Scientist: The target is peptide deformylase from Opitutae: MTLEIVHYGEDVLHQKGEAVTRFDGELKTLFENMVDTCIEAEGIGLASQQIGKALMFCVVDLRDVEIDFEYKLDGTSPPLELFNPIGMCNPIVTILDSPKTTYEEGCLSFPGIRGDVDRPDWVRCEYQEIDGTPHIIECNGLLGRCIQHEVDHLNGILFTERMKKKIFKQIQPAVNQLKAKTIIRLSK

The starting minibinder is: MSEEERWYEEAAAKQLARLRSGATGAYRRRLIETAARLYQKIAEIRGIPIEQDEGLARVYRELEAMQ

Backbone model:
Amino acid sequence: MTLEIVHYGEDVLHQKGEAVTRFDGELKTLFENMVDTCIEAEGIGLASQQIGKALMFCVVDLRDVEIDFEYKLDGTSPPLELFNPIGMCNPIVTILDSPKTTYEEGCLSFPGIRGDVDRPDWVRCEYQEIDGTPHIIECNGLLGRCIQHEVDHLNGILFTERMKKKIFKQIQPAVNQLKAKTIIRLSK
Amino acid sequence: MSEEERWYEEAAAKQLARLRSGATGAYRRRLIETAARLYQKIAEIRGIPIEQDEGLARVYRELEAMQ
């Protein structure tokens, strides 16, 4: 079942998530609905804040992508299909020593708005799967960037807050207009 | 069997388990498509067309029936 994606201007997008403590049927249903929502919106990641829930939970789903990145899941590199879509509970990201890369990011909560964001290339992420099983993934490229983007959401941090000032100023009128539209919608 | 073949078999089995547990919507469609690609890859690793392996042919027909 697809869920409604909240847009920039809603307070939940700035709310730090609560830890996931129950790895049950409700969490499984939330995961499946968030994957549905992510696929239908043509996204590759979705955080629970973006569907109105402040949890330490996100999904990452790299569909039909060129694999130009490296990854180690628990020390090996299994086929992407073994662990994608990824349900990430209580993720903790550690930046690994690497140069920053620049990528034009978008966000499903900022429709039609994109801009360059500099992020460290390599990350280590400790997380639990939706059954509670702990994992460690070390990765770069699109996967590492997506994980950083989604985990930022879980900490109430939006991709626009990671932009250099010059870049953000270029998109700021569109961001302000989006927020104004959201506030009007919520007042009705 | 090789480590590569075992990984693909594990990945394929995982997709089927999720499908059999009642996945719906776009997630279900993604699981079916992913499983089909994985079973085709297993056939390639084994060096035979999928229809010529009884186990693979049976699973592939199951996937088609789920669509």

Colleague: Every structure, and every gain, loss or tie we discuss, is a computational estimate rather than a measurement.

Scientist: Take Q15V with R37K. The binder's Gln15 hydrogen-bonds to the backbone of target Glu81, while Arg37 only grazes target Asp64.

Colleague: Predicted affinity decreases. Lys37 forms a salt bridge with Asp64, but valine cannot replace the hydrogen bond, and binder Trp7, Lys14 and Leu38 lose contacts too. Those losses probably outweigh the gain, so the starting design remains our template.

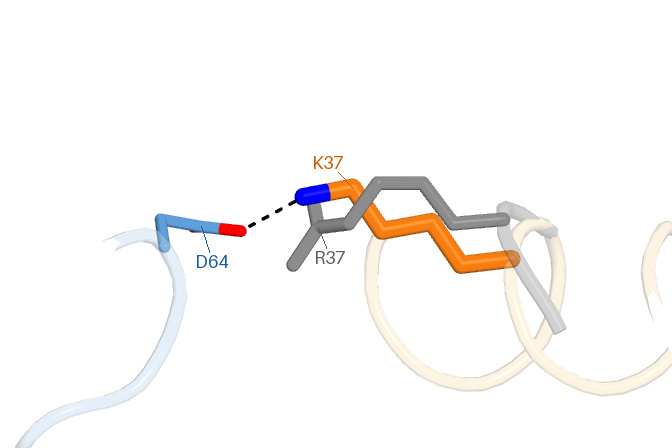
R37K near target Asp64, with the old side chain gray, the new one orange and the target's residues blue. The close-ups each come from a single predicted structure, whose polar contacts are dashed; a bond that most other predictions lack is treated as absent in the text.

Scientist: What about Y27V with L38F? Tyr27 lies against target Phe31, Glu32 and Val35, with a backbone hydrogen bond to Asp36. Leu38 rests on target Glu81.

Colleague: Predicted binding is much weaker, with no reliable placement of the binder. Valine may cover too little of that target helix, or phenylalanine may crowd Glu81.

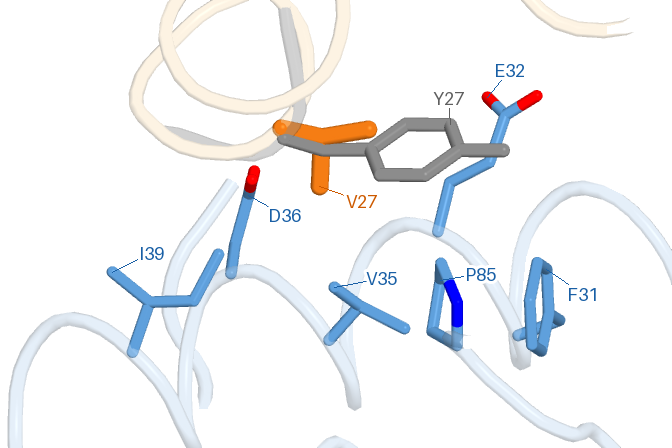
Y27V laid onto the template's pose, near target Phe31, Glu32, Val35 and Asp36.

Scientist: And R18M with R37G? Arg18 brushes target Asn84, Pro85 and Glu129, and Arg37 brushes Asp64.

Colleague: The pair is computed to be strongly unfavorable, and the pose becomes uncertain. Such light contacts hardly explain that, though two positive charges disappear and glycine may loosen the binder's second helix.

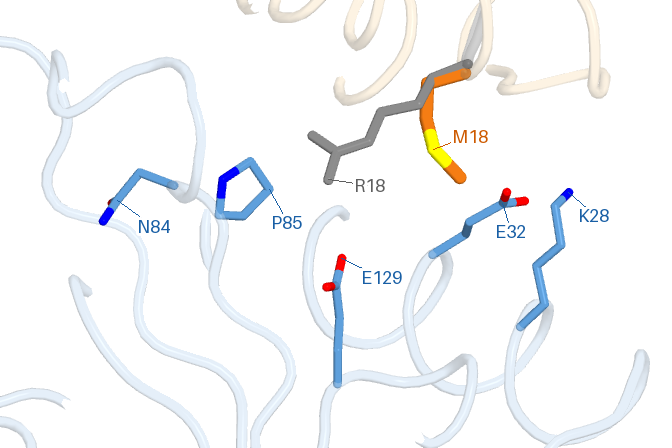
R18M laid onto the template's pose, near target Asn84, Pro85 and Glu129.

Scientist: Consider K14Y with A26I. Lys14 touches target Leu82, hydrogen-bonds to its backbone and pairs with Glu129. Ala26 nestles against target Ile39 and Glu40, its backbone bonded to Asp36.

Colleague: Predicted binding is weaker. Tyr14 keeps only the packing on Leu82. Ile26 stays with Asp36 and Ile39 but leaves Glu40, as does binder Arg29. Binder Arg30 and Thr34 gain polar contacts with target Asp64 and Arg63, respectively, apparently too little compensation.

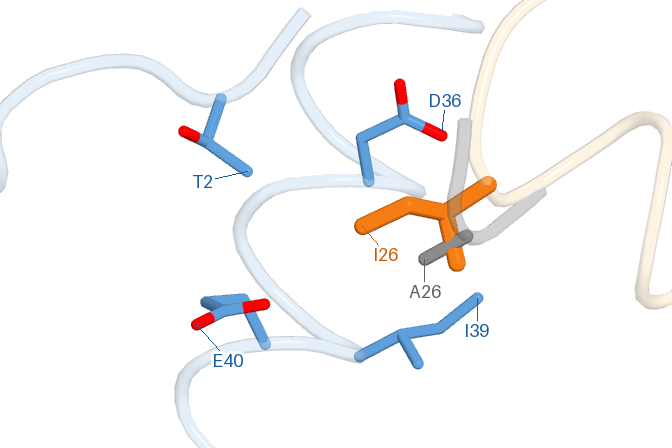
A26I beside target Asp36, Ile39 and Glu40.

Scientist: How about Q15Y with A26K, at the sites meeting the target's Glu81 backbone and its helix around Ile39?

Colleague: Predicted affinity decreases sharply, and no dependable pose emerges. Position 26 may have little room for larger residues, but tyrosine could also be responsible.

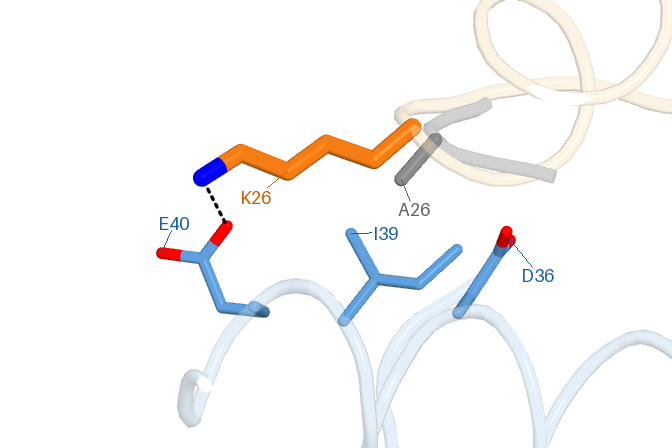
A26K with target Asp36, Ile39 and Glu40.

Scientist: Suppose we combine Y27F and L38Y, replacing the tyrosine by target Val35 and the leucine by Glu81.

Colleague: That is computed to be very unfavorable, leaving the binding mode unresolved. Phenylalanine removes only a hydroxyl, so an aromatic ring at 38 is a plausible culprit, although neither mutation appears alone.

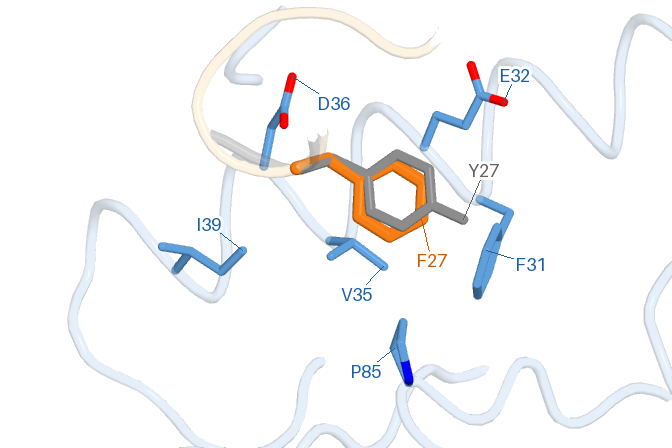
Y27F laid onto the template's pose, near target Phe31, Glu32, Val35 and Asp36.

Scientist: On the first helix, what do W7F and A11L do? Trp7 spans the target loop from Thr76 to Pro79, and Ala11 touches target Leu82.

Colleague: Predicted binding is far weaker, without a trustworthy pose. A smaller ring may cover the prolines poorly, while leucine may push the helix off Leu82.

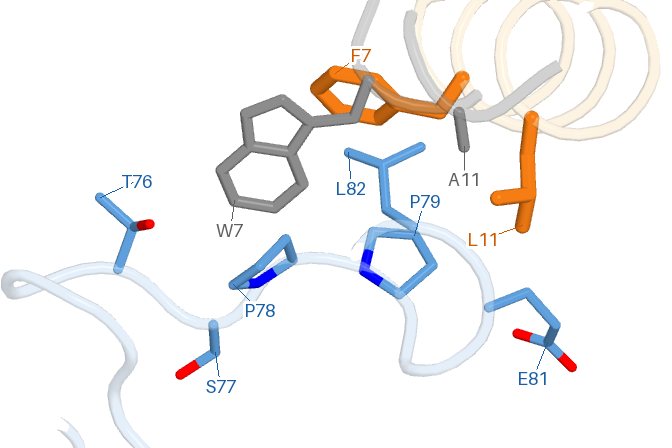
W7F and A11L with target Thr76 to Pro79, Glu81 and Leu82.

Scientist: Then E10V with R29M? Glu10 skims target Leu82, and Arg29 forms a salt bridge with target Glu40.

Colleague: Predicted affinity decreases greatly, and the binder's position is unclear. Methionine cannot make that bridge and valine suits helices poorly, so either could contribute.

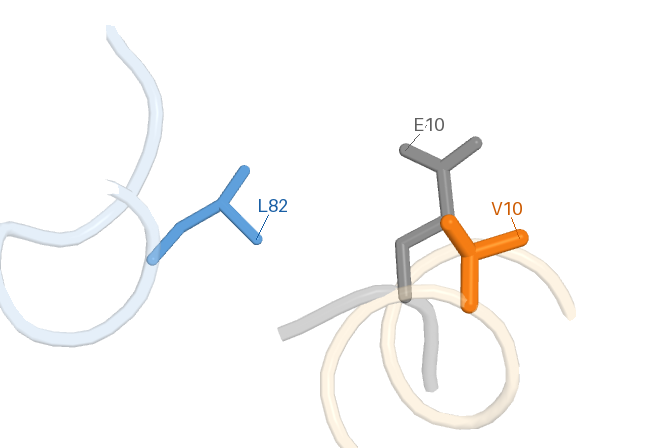
E10V beside target Leu82.

Scientist: What of T24L with R30D? Thr24, in a binder loop, lightly meets target Met1 and Asp36. Arg30 lies against target Ile39, Asp61 and Arg63, pairing its charge with Asp61.

Colleague: This mutant is computed to be highly unfavorable, with no convincing pose. Aspartate would probably repel Asp61, though the loop mutation may matter too.

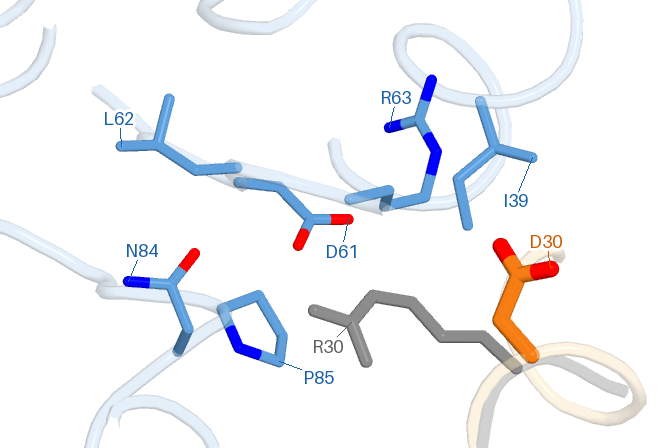
R30D laid onto the template's pose, near target Ile39, Asp61 and Arg63.

Scientist: And E3Q with S21D? Glu3 has no persistent target contact, and Ser21 just reaches target Lys28.

Colleague: Predicted affinity increases, and this becomes the template. Gln3 stays clear of the target, while Asp21 settles against Lys28. Charge attraction is a likely reason, though Gln3 may contribute.

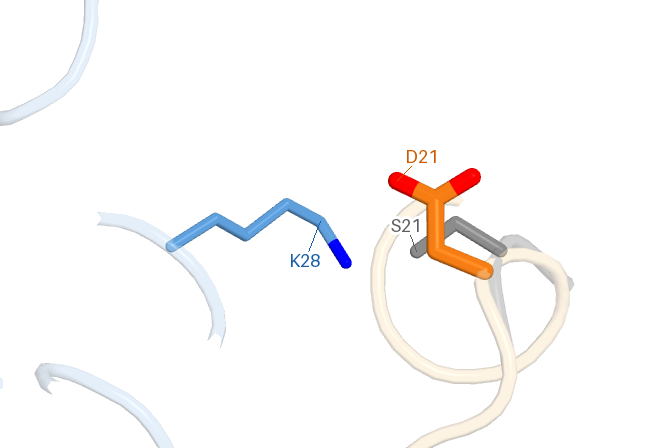
S21D beside target Lys28.

Scientist: What happens with Q40L alone? The binder's Gln40 has no lasting contact with the target.

Colleague: It is computed to be favorable and joins the template. Leu40 also stays off the target, so contacts don't explain the gain. It might stabilize the binder's own fold.

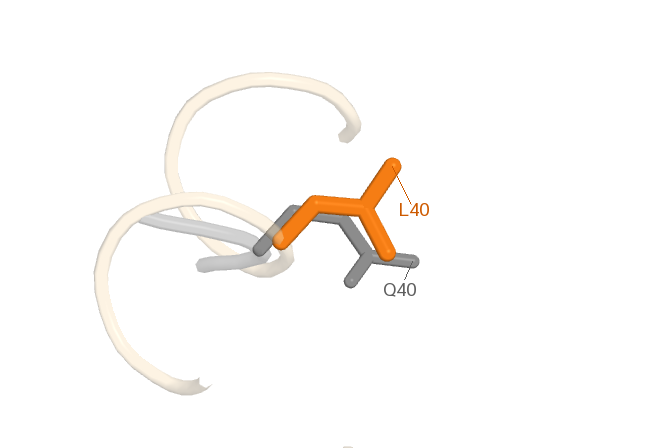
Q40L, with no target residue close enough to draw.

Scientist: Take K14R with D21L. In this template, Lys14 bonds to the target's Leu82 backbone, and Asp21 makes a salt bridge with target Lys28.

Colleague: Predicted binding is much weaker. Arg14 keeps the hydrogen bond and adds packing against Leu82 and Phe83, but Leu21 loses Lys28. That points tentatively to the missing bridge.

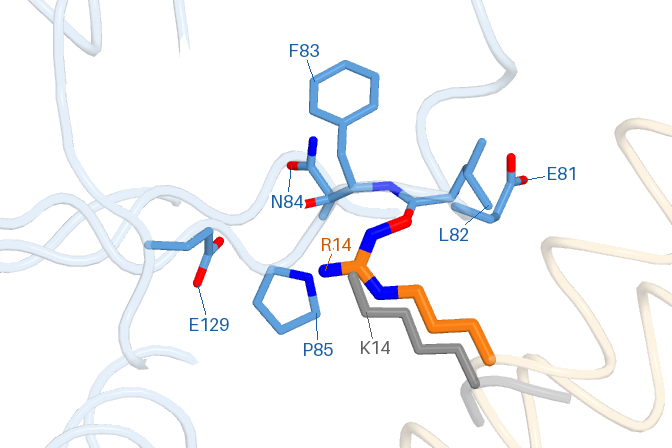
K14R near target Leu82, Phe83 and Glu129.

Scientist: How do E10D and R29H fare? Glu10 now rests against target Leu82, and Arg29 pairs with Glu40.

Colleague: Predicted affinity decreases steeply. Asp10 only grazes Leu82, and His29 loses hold of the target. Both shorter side chains may lack reach, and histidine is mostly uncharged.

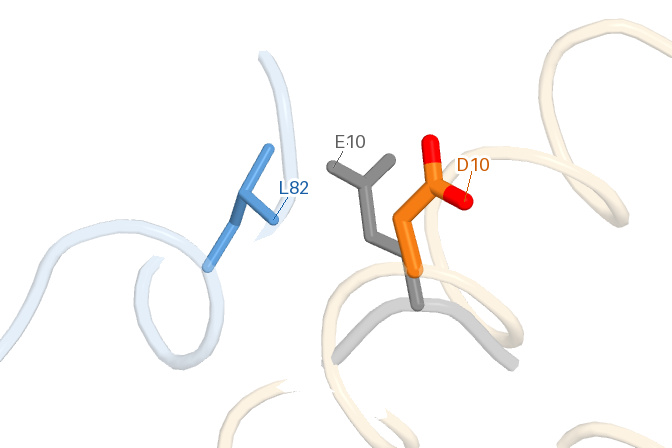
E10D beside target Leu82.

Scientist: And Q15H with I48V? Gln15 bonds to the target's Glu81 backbone, while Ile48, in a binder loop, makes no regular target contact.

Colleague: Predicted binding is stronger, so both enter the template. His15 lies against Glu81 and hydrogen-bonds to target Arg63, while Val48 remains away from the target. Binder Trp7 and Lys14 gain packing against Leu82, and Arg30 against Asp64. Histidine may seat the helices better by linking two target segments, but its effect isn't separated from valine's.

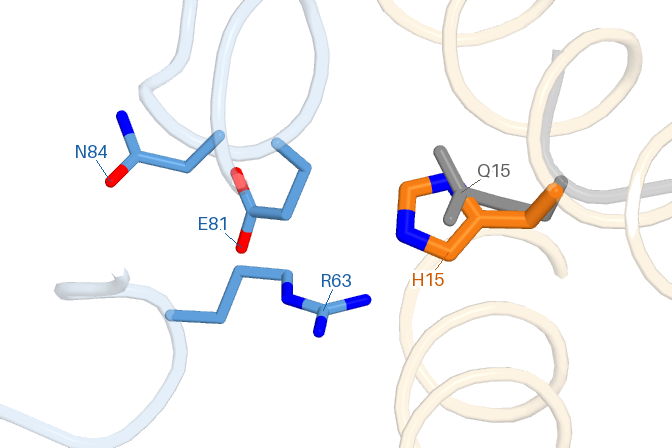
Q15H with target Arg63, Glu81 and Asn84.

Scientist: What about R18L with R37S? Arg18 brushes target Phe31, Asn84 and Pro85. Arg37 now bonds to the target's Arg63 backbone and pairs with Asp64.

Colleague: The combination is computed to be strongly unfavorable. Neither replacement holds onto the target. Binder Tyr27 trades packing on Asp36 for Pro85, and Lys14 and Arg30 lose some packing. Serine probably lacks the length and charge that Asp64 favors, though Leu18 may share the blame.

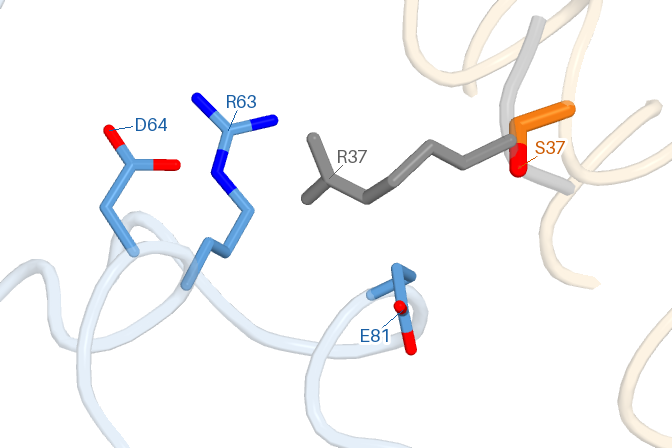
R37S near target Arg63, Asp64 and Glu81.

Scientist: And R30H by itself? Arg30 bridges to target Asp61 and Asp64 and touches Ile39 and the like-charged Arg63.

Colleague: Predicted affinity decreases sharply. His30 keeps Ile39 and hydrogen-bonds to Asp64, but the salt bridges vanish, as does binder Arg37's bond to Arg63. This single mutation suggests that arginine's reach and charge outweigh any repulsion from Arg63.

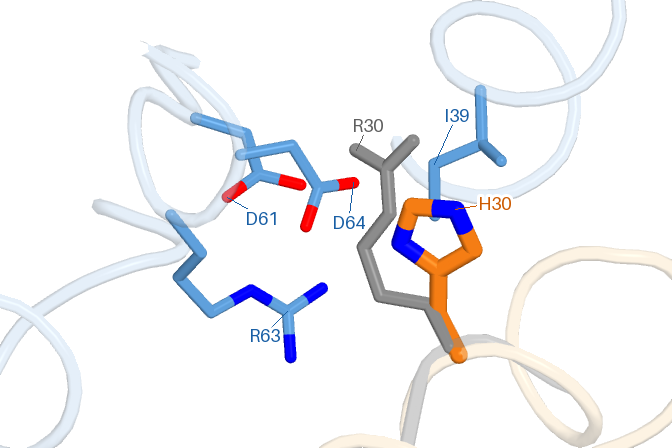
R30H with target Ile39, Asp61, Arg63 and Asp64.

Scientist: Consider W7M with Y27R. Trp7 covers target Thr76 to Pro79 plus Leu82, and Tyr27 lies along target Glu32, Val35 and Asp36.

Colleague: Predicted binding is far weaker, and the pose is unreliable. Flexible chains probably substitute poorly for broad rings, even with acidic residues near Arg27.

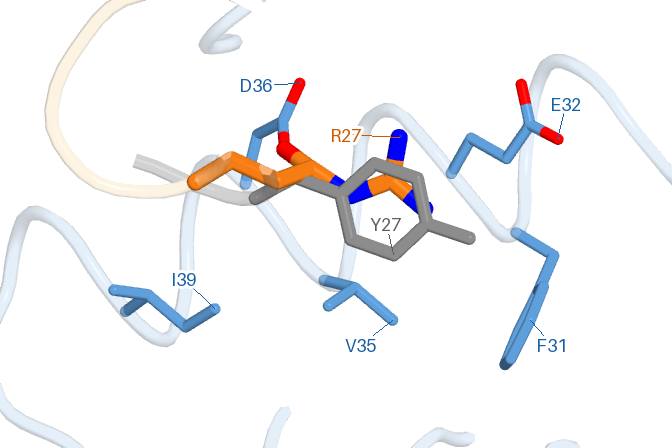
Y27R with target Phe31, Glu32, Val35, Asp36 and Ile39.

Scientist: Which design comes out best?

Colleague: The one carrying E3Q, Q15H, S21D, Q40L and I48V. Its modelled interface is confident, and its predicted binding is much stronger than at the start.

Its sequence is: MSQEERWYEEAAAKHLARLRDGATGAYRRRLIETAARLYLKIAEIRGVPIEQDEGLARVYRELEAMQ

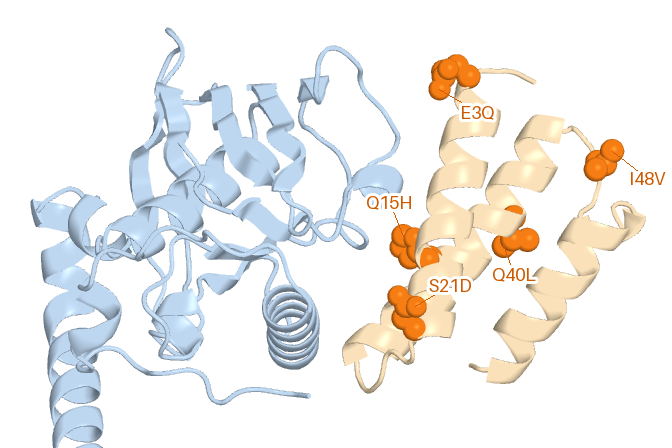
The final complex, with the target pale blue, the binder pale orange and the side chains that differ from the start as orange spheres.

Scientist: So what does this target want from a binder?

Colleague: On the first helix, the predictions favor tryptophan at 7 over the target's proline loop, with Glu10, a small Ala11 and Lys14 around target Leu82. They also favor histidine at 15 between target Arg63 and Glu81, and aspartate at 21 facing Lys28.

On the second helix, they favor a small Ala26 and an aromatic Tyr27 against the target helix bearing Asp36, and Leu38 against Glu81. Arginines suit the acidic surface: 30 and 37 toward target Asp61 and Asp64, and possibly 29 toward Glu40. Away from the interface, leucine is preferred to glutamine at 40.

The predictions argue against shortening or neutralizing those arginines, shrinking the rings at 7 and 27, or adding bulk at 11, 26 and 38. Only positions 30 and 40 have evidence from single mutations, so the other preferences are more tentative.